Biochemist: The target is a carrier domain-containing protein from Weeksellaceae, possibly just one domain of it.

Target sequence: MSVNEFIKNFQSQLENTDTAIEPETAYSKESYWDSLTAMVIKVMIEDEYGVDIEPEQITAFKDINELYSFIVEKKQ

Starting nanobody, numbered sequentially along its chain: QLQLVESGGGLVQAGGSLRLSCTASGSVFLMGWFRQGPGKEREFVASILIKGGRTYYADSVKGRFTISRDNAKNTLYLQMNSLKSEDTAVYYCAAVTRTPNRGRIKHWGKGTRVTVSS

Predicted complex (target, then binder):
Amino acid sequence: MSVNEFIKNFQSQLENTDTAIEPETAYSKESYWDSLTAMVIKVMIEDEYGVDIEPEQITAFKDINELYSFIVEKKQ
Amino acid sequence: QLQLVESGGGLVQAGGSLRLSCTASGSVFLMGWFRQGPGKEREFVASILIKGGRTYYADSVKGRFTISRDNAKNTLYLQMNSLKSEDTAVYYCAAVTRTPNRGRIKHWGKGTRVTVSS
Repeated sequence: MSVNEFIKNFQSQLENTDTAIEPETAYSKESYWDSLTAMVIKVMIEDEYGVDIEPEQITAFKDINELYSFIVEKKQ
Repeated sequence: QLQLVESGGGLVQAGGSLRLSCTASGSVFLMGWFRQGPGKEREFVASILIKGGRTYYADSVKGRFTISRDNAKNTLYLQMNSLKSEDTAVYYCAAVTRTPNRGRIKHWGKGTRVTVSS
């Protein structure tokens, strides 16, 4: 599993699936981010990675890299 | 096209209770309540994942508000107890639908007004 694969999964949850997402993207500061988006991302993470993470934790990470690193650590 | 119809708003004294309802016209992935107080931005109140029924609450309402859903009626509820003047707001029902060709689509109701007098 890779951060690039995670980015694709993340993008597919957004209304605009062509939204630019990179490892350094501070997604929680973007216009598409709200509590509903956080819950949608939570469900994707649970379904694809088997990690149970709270929406407020997802919102609190600095960027995609921090979120992905947390997921990788939790899967181990 | 998903429709969300809220009801249950009104005027209530501090310490009182109200129950808000929201009926969705079709299948939803998750539902929740948001509110917008005078001069404030819209803020999260509570949400529920349809599958599994897990609930989430803003800290400001924990222990006072309870979100629930009647799946047979496709209706979301917000039981609001121990109301405070700070809870005065327009309350919006929100839902997310899943679309095979596009990502997730957010839907908003028109809102129901809650006024808490002291």

What is the site like?

Structural biologist: It is mostly helical. The target's L36, M39, V40 and V43 form a hydrophobic patch, bordered by Q13, K42 and the acidic E15, D34, E46 and D47. These structures and binding outcomes are all model predictions, so experiments might show something different.

Biochemist: Each trial edits the best design so far, which we call the reference. Is the binder's F29R a gain, a loss or neutral for binding?

Structural biologist: A predicted loss. F29 rests against target V40 and V43. Arginine keeps V43 and forms a salt bridge with target D47, but leaves V40. The pose shifts and other contacts go, suggesting that the charge pair cannot replace aromatic packing.

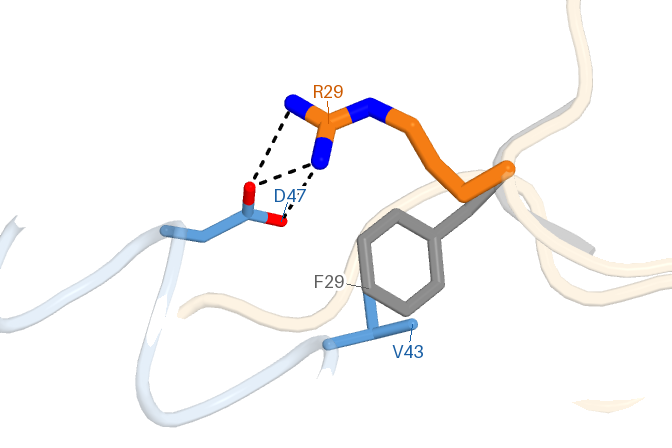
F29R near target V43 and D47, with the old binder laid onto the new pose, the old side chain gray, the new one orange and target residues blue. These views use one predicted model apiece and draw its polar contacts as dashes; some don't hold up in repeat predictions, and the text doesn't count them.

Biochemist: Would you expect G103R to help the binder engage?

Structural biologist: No, it is predicted to hinder engagement. Both residues only graze target S12, L14 and T17. Salt bridges appear elsewhere, but binder K106 loses its hydrogen bond to the backbone of target Y32. Glycine may permit a loop shape that arginine disfavors.

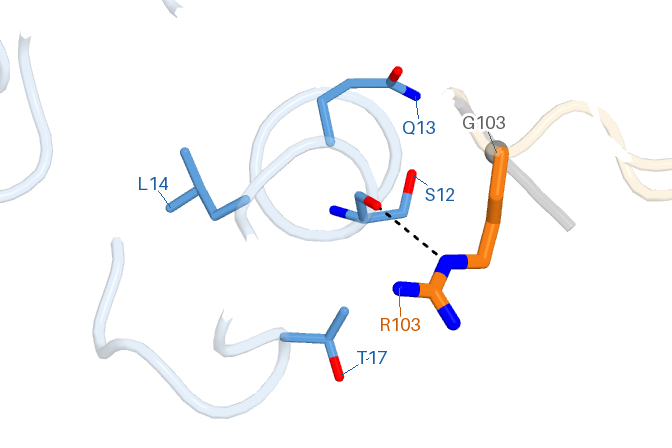
G103R near target S12, Q13, L14 and T17, with the old binder laid onto the new pose.

Biochemist: Does K106A leave binding better or worse than the reference?

Structural biologist: Worse, as modelled. The lysine pairs with target D34, lies against L36, and hydrogen-bonds to T37 and the Y32 backbone. Alanine lacks both its reach and its charge, and the variant cannot be placed reliably.

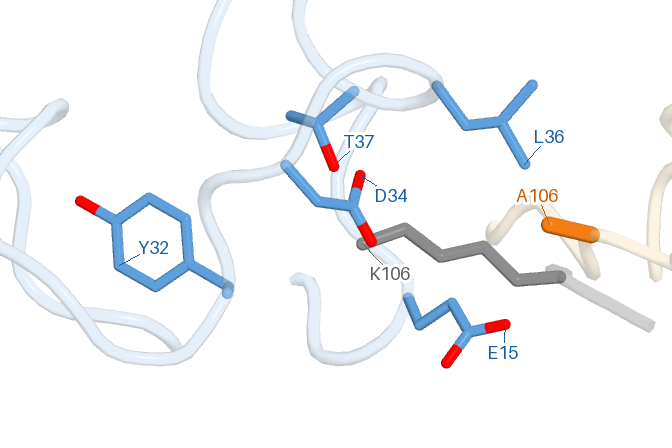
K106A with target E15, Y32, D34, L36 and T37.

Biochemist: Rate F29Q as positive, negative or null for affinity.

Structural biologist: Most likely null, by prediction. Glutamine keeps target V43 and trades V40 for a hydrogen bond to D47. Gains and losses elsewhere may cancel out. The start remains the reference.

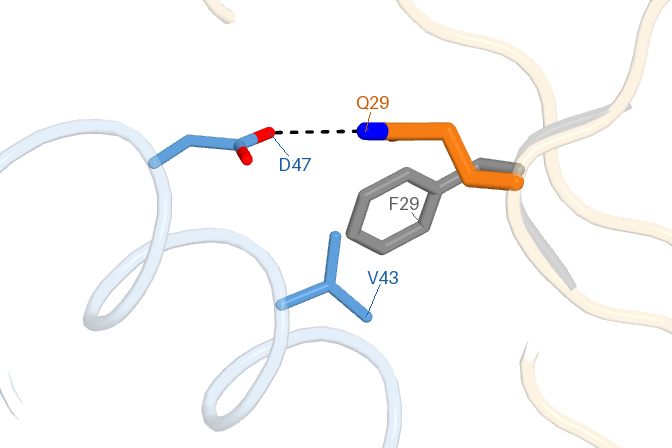
F29Q near target V43 and D47, with the old binder laid onto the new pose.

Biochemist: In what direction, if any, would S47E with L49E move binding?

Structural biologist: Downward, in the model. Binder position 47 touches target M39 either way. L49 covers target M39 and V43, whereas glutamate pairs with K42 and sits near the like-charged E46. Lost packing and repulsion could both matter, but the edits' effects are not separated.

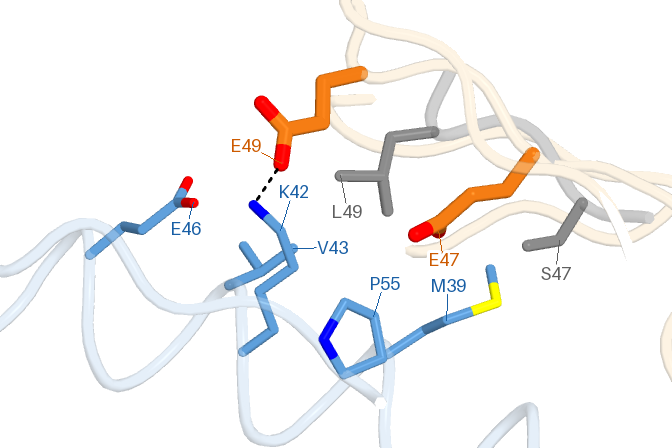
S47E and L49E with target M39, K42, V43, E46 and P55.

Biochemist: Label F29W as gain, loss or neutral.

Structural biologist: A large predicted gain, and it becomes the reference. Tryptophan meets target V40 and V43 just as phenylalanine does. Its broader ring probably covers those hydrophobic side chains more fully.

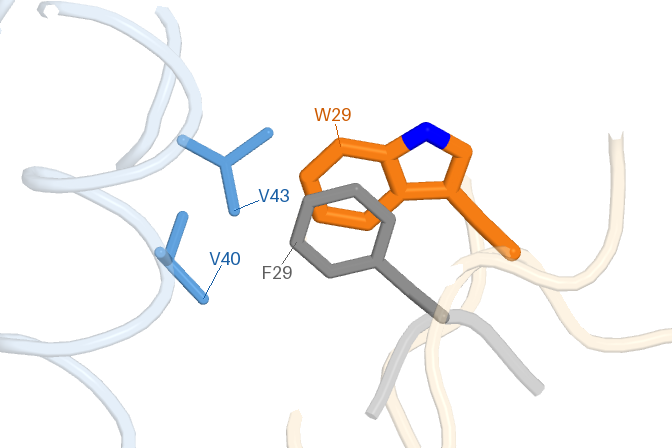
F29W with target V40 and V43.

Biochemist: Should L49I help engagement?

Structural biologist: No, predicted engagement seems unaffected, so L49 stays. Both isomers touch target V43, which apparently tolerates either branching pattern.

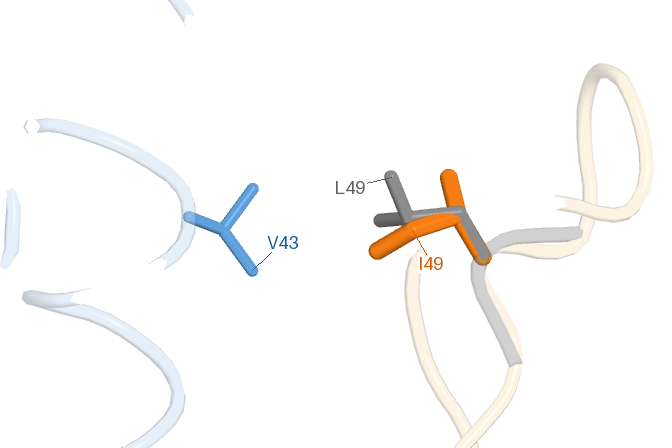
L49I with target V43.

Biochemist: Is binding better or worse with V96I and G103L together?

Structural biologist: Far worse, by prediction. In the reference, V96 sits against target L36 and V40, while G103 skims the target around L14. The variant has no dependable pose. Added bulk may crowd the interface, though neither edit can be blamed alone.

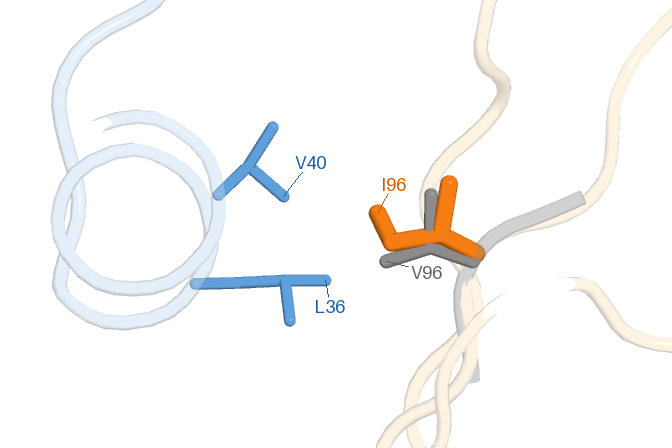
V96I with target L36 and V40.

Biochemist: How would you rate R104F for affinity?

Structural biologist: Negative, the model suggests. Phenylalanine preserves packing with target Q13 and V40 and a backbone hydrogen bond with E15. The hydrogen bonds to target Q13 and the L14 backbone disappear, and binder W29 leaves target V40. A ring seems to do only part of arginine's job.

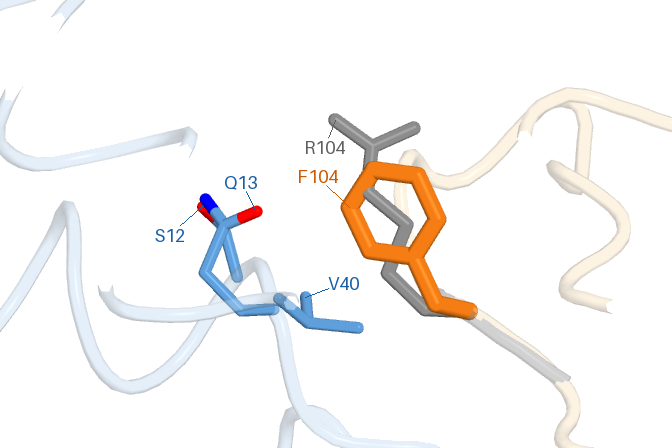
R104F with target S12, Q13 and V40.

Biochemist: Which way, if any, would W29Y with K106S move binding?

Structural biologist: Sharply downward, as computed. Tyrosine retains target V43 but not V40. Serine hydrogen-bonds to target E15, giving up the lysine's whole network around D34. The pose shifts, and binder R54 and Y56 lose their polar links to target D47 and E46. Either edit could contribute.

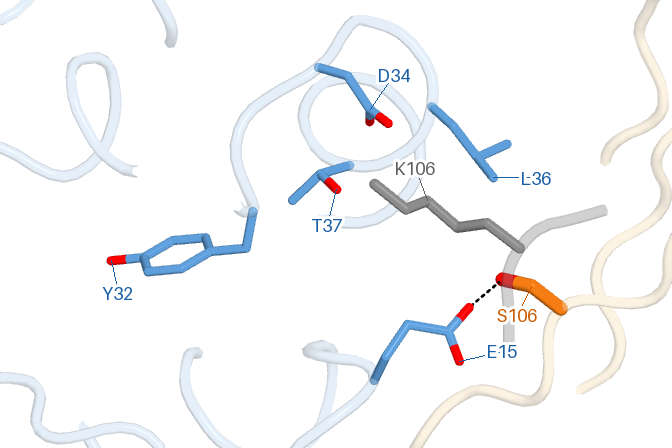
K106S with target E15, Y32, D34, L36 and T37.

Biochemist: Is K106I a gain, a loss or neutral?

Structural biologist: A large predicted loss, with no trustworthy pose. Isoleucine offers hydrocarbon, but nothing to replace the lysine's bonds to target Y32, D34 and T37. That points to the importance of the charged tip.

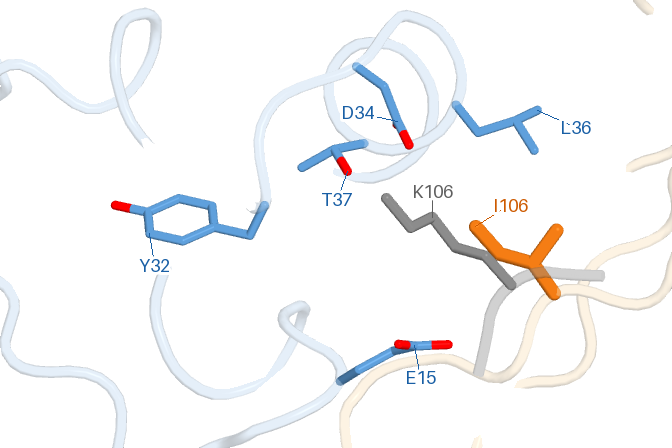
K106I with target E15, Y32, D34, L36 and T37.

Biochemist: Would you expect R104W to help?

Structural biologist: No, it is expected to hinder engagement severely. Tryptophan still touches target Q13 and V40 and even hydrogen-bonds to Q13, but the backbone bonds with target L14 and E15 vanish. Its bulk may hold the two backbones apart.

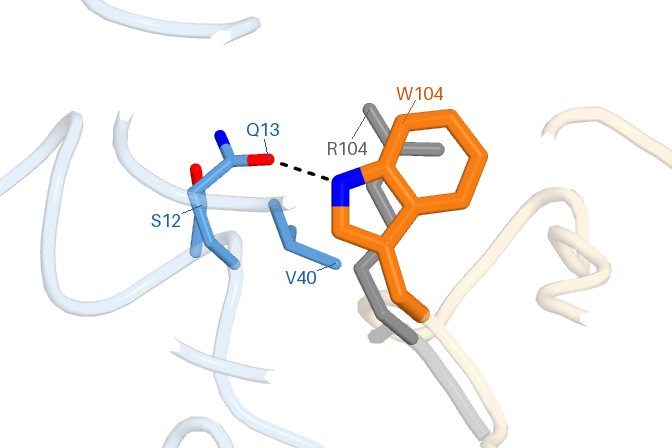
R104W with target S12, Q13 and V40.

Biochemist: Tell me whether I105K with K106P binds better or worse than the reference.

Structural biologist: Worse, in the prediction. Binder position 105 contacts target E15 before and after. Proline touches target E15 and L36 but makes none of K106's polar bonds, a plausible cause that this pair does not isolate.

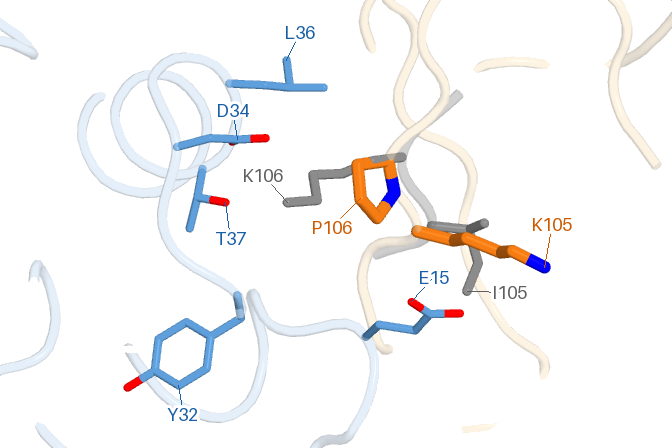
I105K and K106P with target E15, Y32, D34, L36 and T37.

Biochemist: Is R104L positive, negative or null for affinity?

Structural biologist: Most likely negative, as modelled. Leucine stays against target Q13 and V40 but loses the hydrogen bonds to Q13 and the L14 and E15 backbone. Packing alone appears insufficient here.

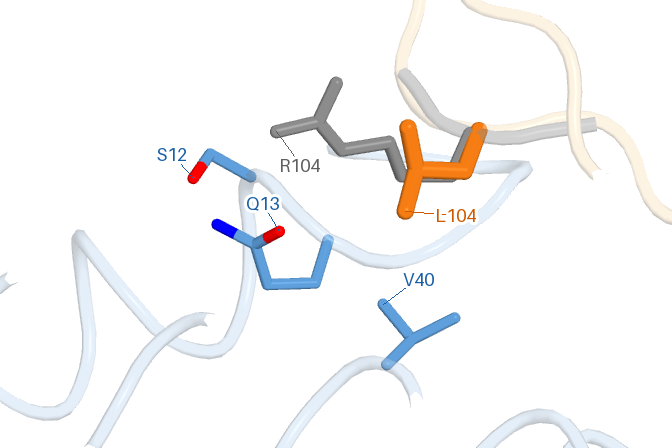
R104L with target S12, Q13 and V40.

Biochemist: Where would R98V with R102G move binding, if anywhere?

Structural biologist: Upward, by prediction, and both join the reference. Binder position 98 has no stable target contact either way. R102 brushes target S12 and T17, and glycine only S12. Binder K106 gains packing against target D34, so the loop may settle differently, but the edited residues' own contacts do not explain the result.

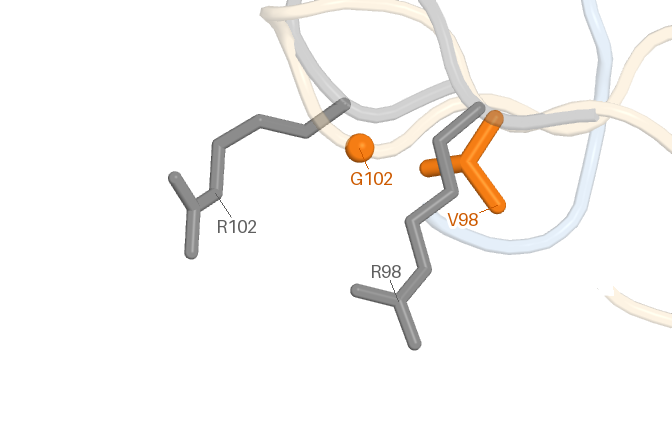
R98V and R102G, with no target residue close enough to be drawn.

Biochemist: How would you label W29F with K106T?

Structural biologist: A large computed loss, and the pose is uncertain. The pair shrinks the ring that covers target V40 and V43 and removes the lysine that reaches D34. Earlier single edits suggest that both changes cost something.

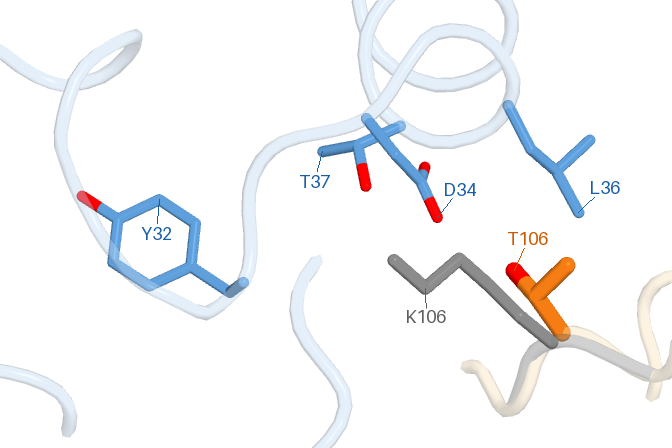
K106T near target Y32, D34, L36 and T37, with the variant laid onto the earlier design's pose.

Biochemist: Would I105R help the binder engage?

Structural biologist: Yes, it is predicted to help, and it becomes the reference. Arginine keeps isoleucine's packing against target E15 and adds a salt bridge to it. That seems to outweigh binder R104 losing its hydrogen bond to target Q13.

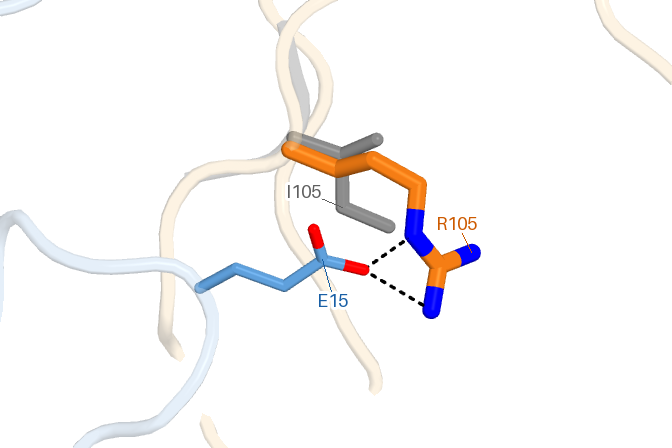
I105R with target E15.

Biochemist: Which design ranks best overall?

Structural biologist: The one carrying F29W, R98V, R102G and I105R. It is predicted to bind far better than the start, and its interface is modelled with confidence.

Its sequence: QLQLVESGGGLVQAGGSLRLSCTASGSVWLMGWFRQGPGKEREFVASILIKGGRTYYADSVKGRFTISRDNAKNTLYLQMNSLKSEDTAVYYCAAVTVTPNGGRRKHWGKGTRVTVSS

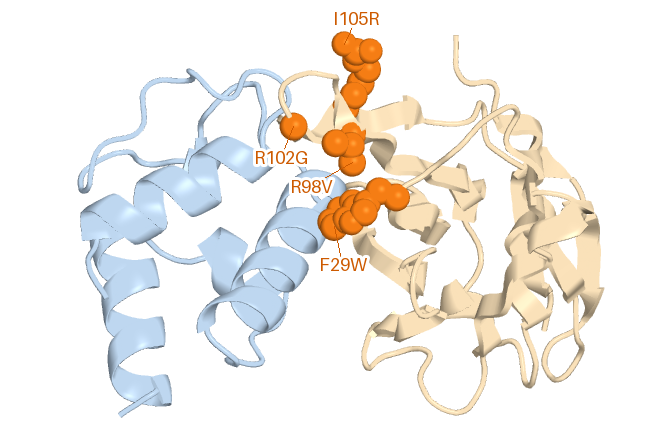
The whole final complex, with the target pale blue, the binder pale orange and side chains that differ from the start as orange spheres.

Biochemist: So what does this target want from a binder?

Structural biologist: The predictions favor covering the hydrophobic patch and pairing with its acidic rim. Tryptophan is the best residue tried at binder position 29, over target V40 and V43, and leucine or isoleucine suits position 49. Binder F34, A94, V96 and W108 surround target L36, while binder F44 and Y56 meet target M39, though none of these is tested alone.

At the rim, they favor lysine at binder position 106 for target D34, T37 and Y32, and arginine at 105 for target E15. Arginine at binder position 104 combines packing with backbone bonds to target L14 and E15, and binder R54 pairs with target E46 and D47.

They argue against replacing the binder's K106, putting aromatics or leucine at 104, introducing glutamates at 47 and 49 together, or enlarging G103. Positive charge needs the right location too, since arginine at binder position 29 or 103 lowers predicted binding despite new salt bridges.